Q: What is the target, and where is the site?

A: It is a KfrA N-terminal DNA-binding domain-containing protein from Rhodanobacteraceae, possibly just one domain of it. The site is an arginine-rich patch of helices and loops.

Q: The target sequence is MIKSDKAVEAELEAALQRVLSGTPQTPRLAQLAEKGKLGVSYAVVAEEARRSRTLIGYDGCRYQAFRDKVKAILEKGPRATDLARGLEAARKRIRDLEAQIVIKDSIQASLLLELDARTPAPTSTVGNVTRISRR

The starting antibody Fv is VH: EVQLVESGGGLVQPGGSLRLSCAASGFTLSDYFMHWVRQAPGKGLEWVASIDLNDGDTYYADSVKGRFTISADTSKNTAYLQMNSLRAEDTAVYYCARELVWYDDDEDSGFYWGQGTLVTVSS VL: DIQMTQSPSSLSASVGDRVTITCRASQSIDDFLAWYQQKPGKAPKLLIYSADILRSGVPSRFSGSRSGTDFTLTISSLQPEDFATYYCQQDVSPSWTFGQGTKVEIK

How should I read the outcomes?

A: Structures and outcomes alike are computed predictions, not laboratory measurements. Numbering is sequential along each chain. Binder residues are marked heavy or light; the rest are the target's. Each mutant is built on and compared with the running best, initially the starting design.

Q: Heavy Asn54 hydrogen-bonds to Arg51. Light Val92 rests against Arg53 and Gly57, with a backbone hydrogen bond to Thr54. Quick check on heavy N54R/light V92S: gain, loss or wash?

A: A large predicted loss, with no reliable pose. Arginine may be repelled by Arg51, and serine offers less packing surface, but either replacement could be responsible.

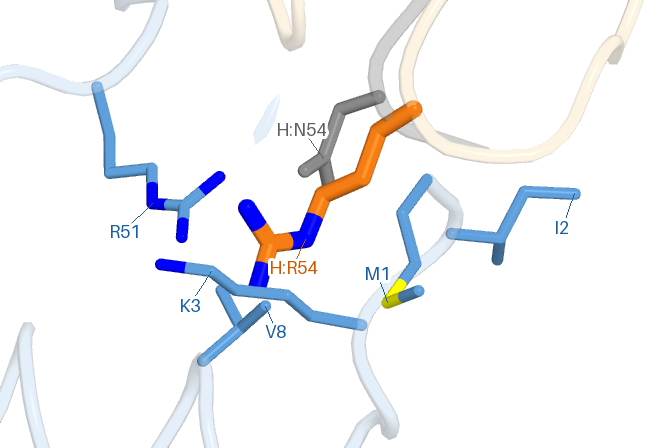
Heavy N54R laid onto the earlier pose near Lys3 and Arg51, with the old side chain gray, the new one orange and target residues blue. Dashes in these pictures mark polar contacts in a single prediction; the discussion ignores those that don't recur across predictions.

Q: At the same positions, does heavy N54Q/light V92I impair binding?

A: Yes, predicted binding is impaired. Heavy Gln54 keeps the Arg51 bond and heavy Tyr103 reaches Arg50, but light Ile92 retains only Gly57, and light Asp91 stops packing against Arg53. That loosening around Arg53 may be the cost.

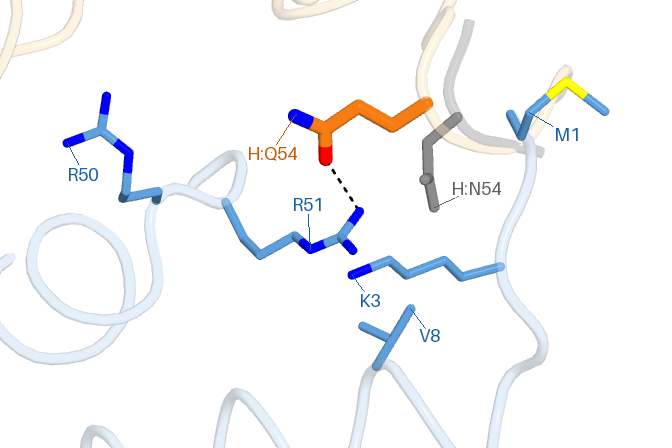
Heavy N54Q near Lys3, Arg50 and Arg51.

Q: Heavy Asp57 forms a salt bridge with Arg62, while light Phe32 touches Tyr42, Ala43, Arg53 and Gly57. Might heavy D57W/light F32V bind more poorly?

A: Yes, much poorer binding is expected, and no convincing complex emerges. Removing a charge pair and a broad aromatic contact could both contribute.

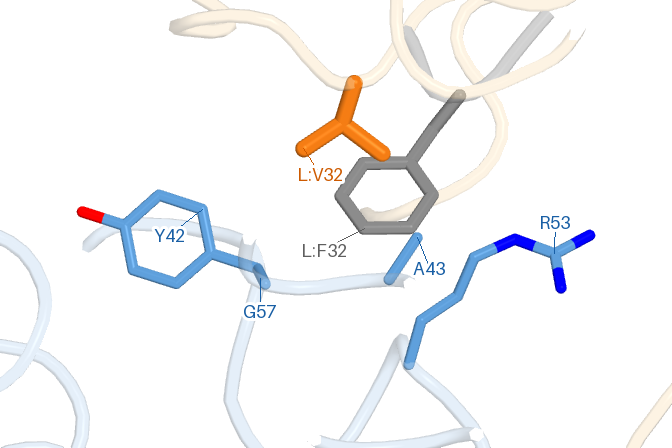
Light F32V beside Tyr42, Ala43, Arg53 and Gly57.

Q: Heavy Tyr32 has no consistent target contact. Is heavy Y32S a gain, loss or wash?

A: A predicted loss. Serine makes no steady contact either. Light Val92 picks up Tyr58, but heavy Asn54 loses its Arg51 bond and light Asp91 its Arg53 packing, suggesting an indirect effect.

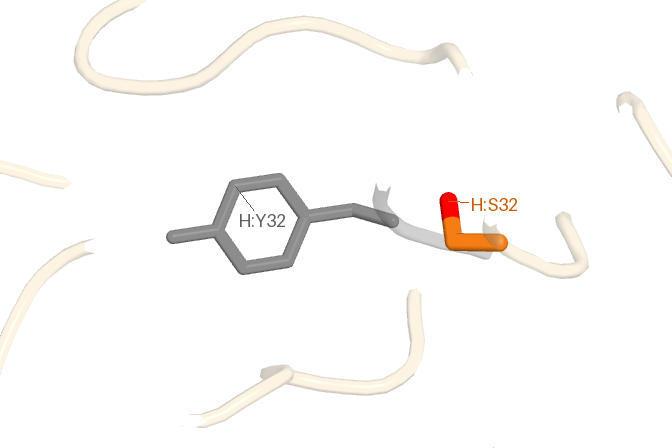
Heavy Y32S, with no target residue close enough to draw.

Q: Light Pro94 lies against Tyr58. Does light P94S impair binding?

A: Yes, severely in the prediction, which finds no dependable pose. Proline probably both stiffens the loop and gives the tyrosine a nonpolar surface.

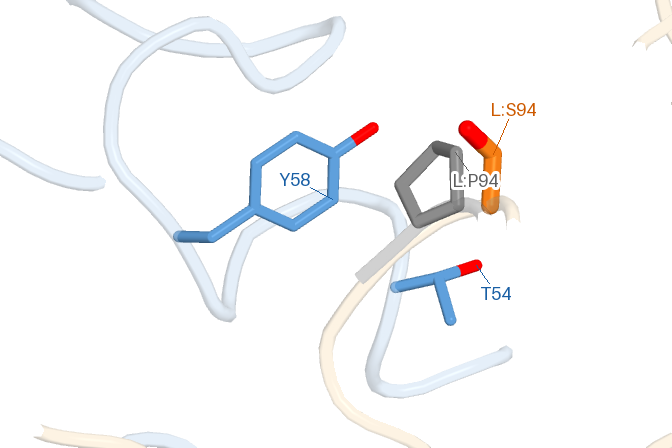
Light P94S beside Thr54 and Tyr58.

Q: Heavy Asn54 bonds to Arg51, and heavy Val101 has no steady contact. Might heavy N54W/V101N bind more poorly?

A: Yes, far poorer binding is expected, with no settled pose. Tryptophan may fit badly where the small amide sat, though its effect is not isolated.

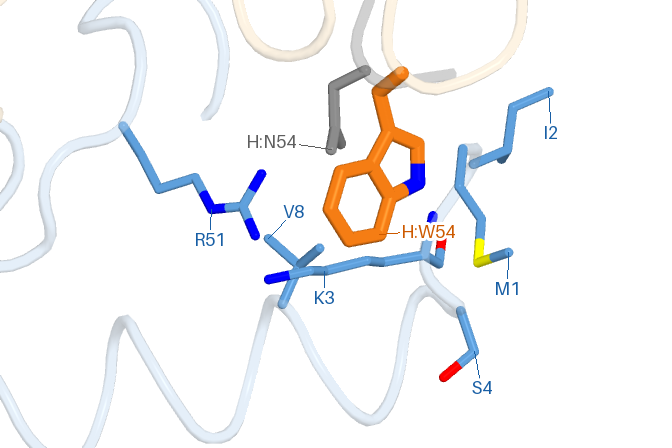
Heavy N54W laid onto the earlier pose near Met1, Lys3 and Arg51.

Q: Heavy Phe33 packs against Ser52 and Thr54. Gain, loss or wash for heavy F33N?

A: A large predicted loss, leaving the placement uncertain. A small polar amide probably cannot cover the surface that the ring did.

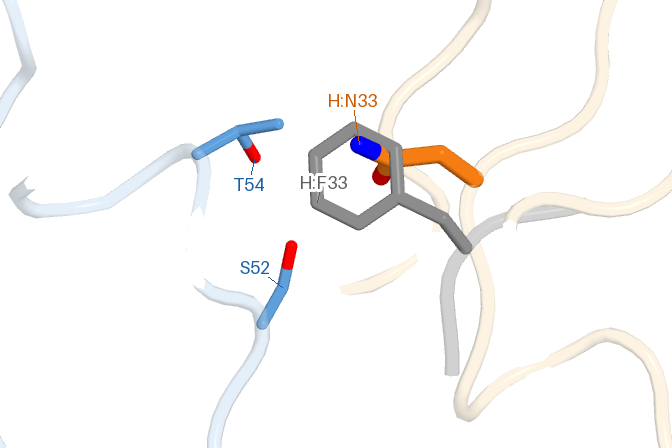
Heavy F33N beside Ser52 and Thr54.

Q: Light Phe32 sits among Tyr42, Ala43, Arg53 and Gly57. Does light F32W impair binding?

A: Yes, predicted binding falls sharply, and no pose is trustworthy. Since the valine-containing mutant also fares badly, this niche may be sized for phenylalanine.

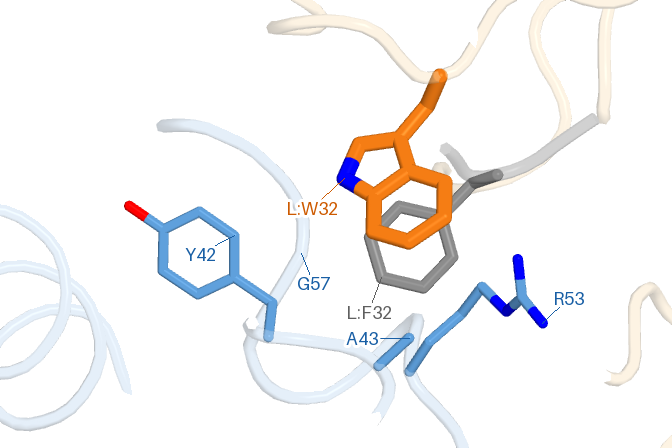
Light F32W among Tyr42, Ala43, Arg53 and Gly57.

Q: Light Ser93 touches Tyr58. Might light S93D bind more poorly?

A: Yes, much weaker binding is expected, without a reliable pose. Despite the site's many arginines, the local partner is an aromatic ring, probably a poor neighbor for a carboxylate.

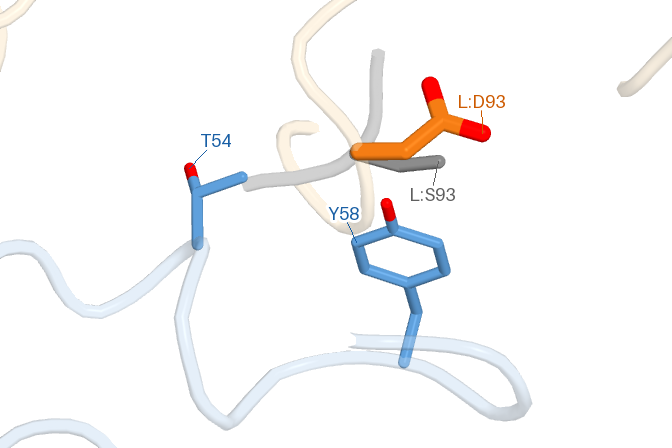
Light S93D near Thr54 and Tyr58.

Q: Heavy Asn54 bonds to Arg51, and light Asp30 contacts Tyr42. Is heavy N54S/light D30V a gain, loss or wash?

A: A large predicted loss, with no convincing complex. Serine may fall short of Arg51, and valine removes a negative charge facing a basic site. Their shares cannot be separated.

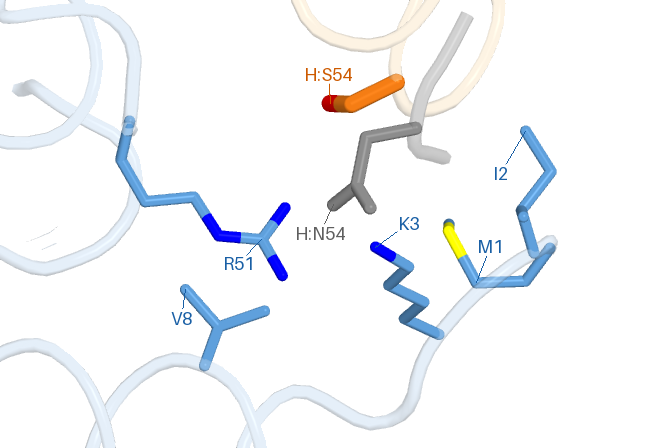
Heavy N54S near Lys3 and Arg51.

Q: Light Tyr49, in the framework, has no steady contact, and light Ile53 only grazes Arg28. Does light Y49V/I53E impair binding?

A: No, predicted binding is about the same. Neither new residue engages the target consistently, so both positions seem peripheral. The pair is not kept.

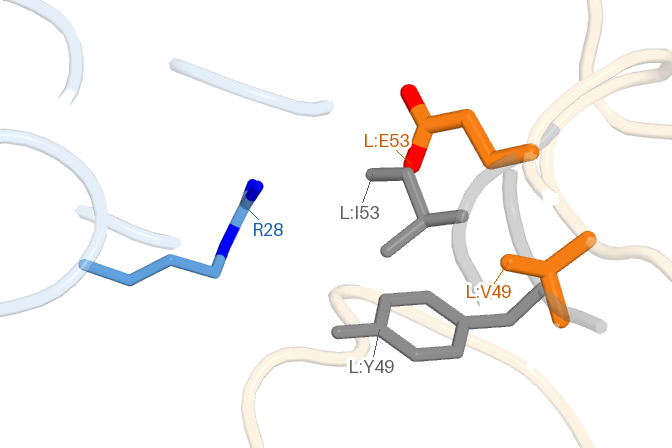
Light Y49V/I53E near Arg28.

Q: Heavy Asp57 pairs with Arg62, and light Val92 meets Arg53, Thr54 and Gly57. Might heavy D57I/light V92R bind more poorly?

A: Yes, far poorer binding is expected, and the pose is unresolved. The mutant removes a salt bridge and puts a long positive side chain near Arg53; either could hurt.

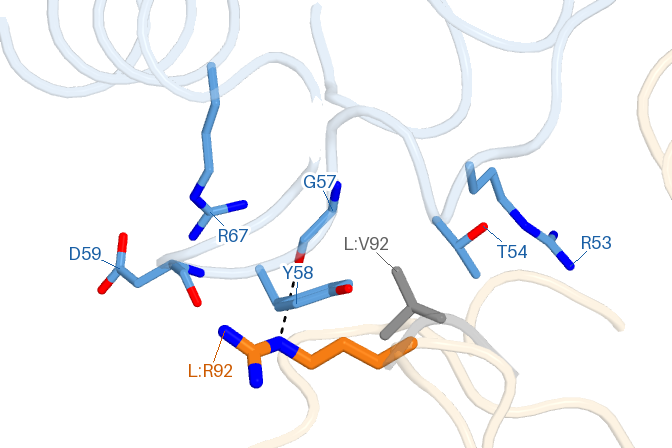
Light V92R near Arg53, Thr54, Gly57 and Arg67.

Q: Heavy Trp102 brushes Arg50, and light Ser93 touches Tyr58. Gain, loss or wash for heavy W102Y/light S93I?

A: A predicted gain, making this the running best. Heavy Tyr102 packs against Glu47 and Arg53, while light Ile93 keeps the Tyr58 contact. Heavy Leu100 adds a backbone hydrogen bond to Arg53, and heavy Tyr103 reaches Arg50. The smaller ring may seat CDR-H3 better, and isoleucine may suit Tyr58, but neither earns the credit alone.

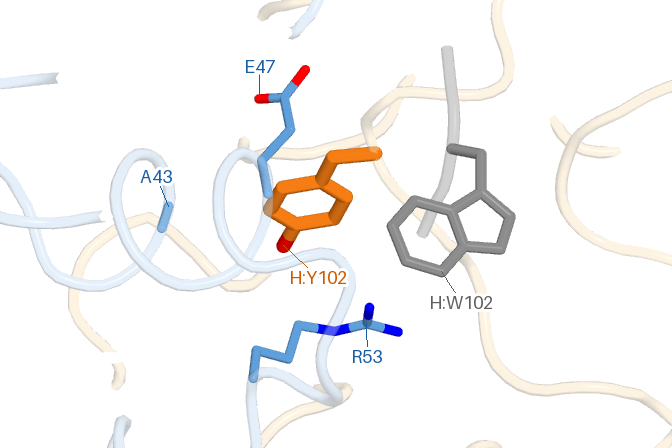
Heavy W102Y near Ala43, Glu47 and Arg53, with the old binder laid onto the new pose.

Q: Light Asp91 holds Arg53 through a salt bridge, packing and a backbone hydrogen bond. Does light D91Y impair binding?

A: Yes, greatly in the prediction, with no credible pose. Tyrosine cannot supply the countercharge and may crowd the arginine.

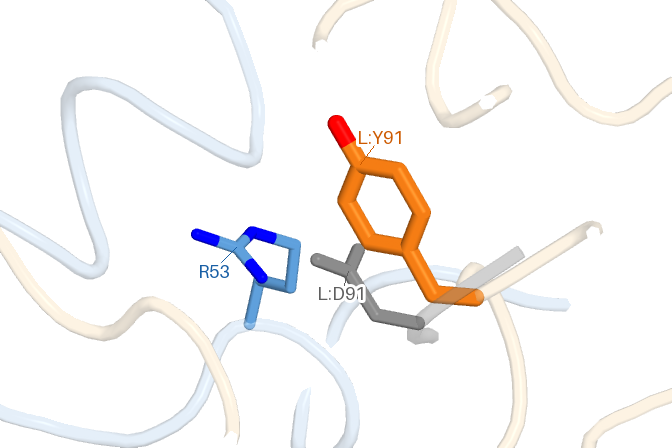
Light D91Y beside Arg53.

Q: Heavy Leu100 bonds to Arg53 through its backbone. Might heavy L100G bind more poorly?

A: No, similar binding is expected. Glycine keeps that bond, which probably explains the tolerance, although heavy Asp55 stops packing against Arg62 and heavy Tyr102 against Glu47. The running best keeps leucine.

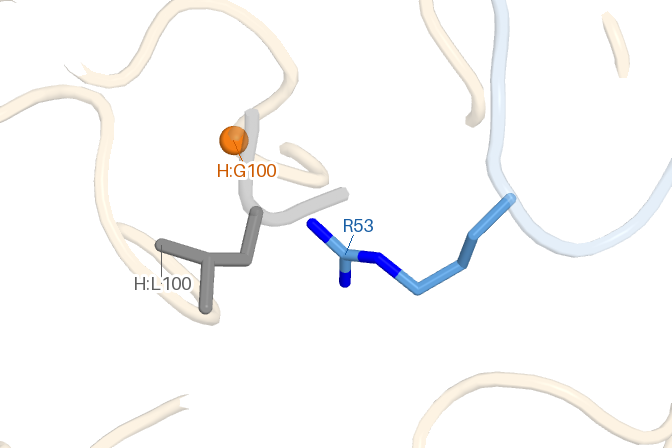
Heavy L100G beside Arg53.

Q: Light Asp30 now only skims Tyr42, while light Trp96 packs against Thr54 and hydrogen-bonds to it. Is light D30Y/W96F a gain, loss or wash?

A: A predicted loss. Light Tyr30 packs against Tyr42 and bonds to Arg67, and heavy Tyr102 gains Arg50. But light Phe96 lacks the indole NH and scarcely reaches Thr54, which may outweigh those additions.

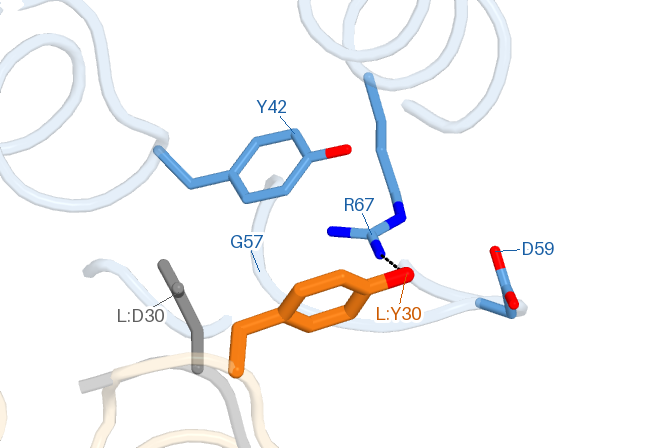
Light D30Y near Tyr42, Gly57 and Arg67.

Q: Heavy Tyr32 still has no steady contact. Does heavy Y32T impair binding?

A: No, it improves predicted binding and becomes the running best. Threonine makes no steady contact itself, but heavy Val101 now packs against Arg50 and Arg51, and heavy Asn54 bonds to the Lys3 backbone. Heavy Asp55 and heavy Tyr103 lose packing against Arg62 and Arg50 respectively, and light Asp91 loses its backbone bond to Arg53. The loops may shift subtly, but the contacts do not explain why threonine helps here when serine hurt the starting design.

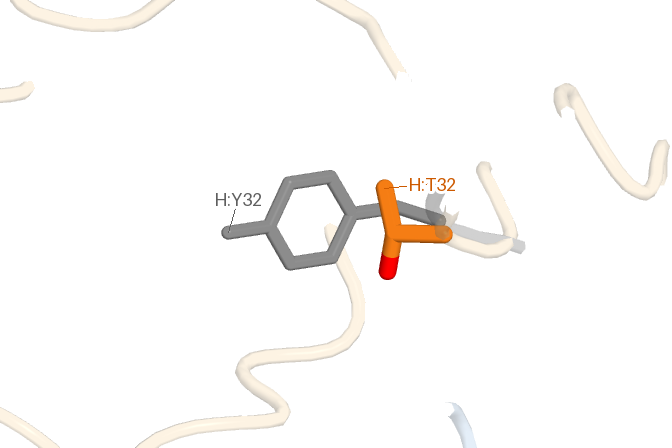
Heavy Y32T, with no target residue close enough to draw.

Q: Which design is best overall?

A: The one carrying heavy Y32T/W102Y and light S93I. It is predicted to bind far better than the start, with moderate confidence in the modelled interface.

Its sequence is VH: EVQLVESGGGLVQPGGSLRLSCAASGFTLSDTFMHWVRQAPGKGLEWVASIDLNDGDTYYADSVKGRFTISADTSKNTAYLQMNSLRAEDTAVYYCARELVYYDDDEDSGFYWGQGTLVTVSS VL: DIQMTQSPSSLSASVGDRVTITCRASQSIDDFLAWYQQKPGKAPKLLIYSADILRSGVPSRFSGSRSGTDFTLTISSLQPEDFATYYCQQDVIPSWTFGQGTKVEIK

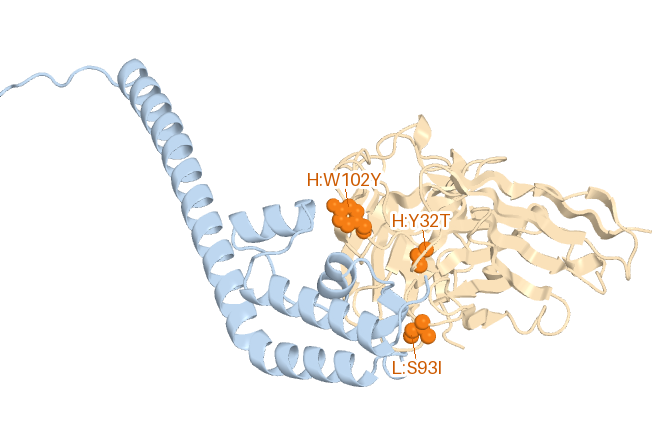
The final complex, with the target pale blue, the binder pale orange and the changed side chains as orange spheres.

Q: What does this target want from a binder?

A: The predictions favor acidic side chains placed against its arginines. Light Asp91 and heavy Glu99 meet Arg53, heavy Asp31 meets Arg51, heavy Asp55 and heavy Asp57 meet Arg62, and light Asp30 meets Arg67. Only light Asp91 is tested alone.

They also favor closely fitted rings: heavy Phe33 on Ser52 and Thr54, light Phe32 between Tyr42 and Arg53, and light Pro94 on Tyr58. Paired replacements suggest keeping heavy Asn54, light Val92 and the hydrogen-bonding light Trp96, and using light Ile93 with heavy Tyr102, which ends up against Thr26 and Arg50. Threonine is preferred at heavy 32, while heavy 100 seems to contribute mainly its backbone.

The predictions argue against resizing light Phe32, putting small polar residues at heavy 33 or light 94, placing an acid at light 93 and, less certainly, adding arginines opposite the target's own.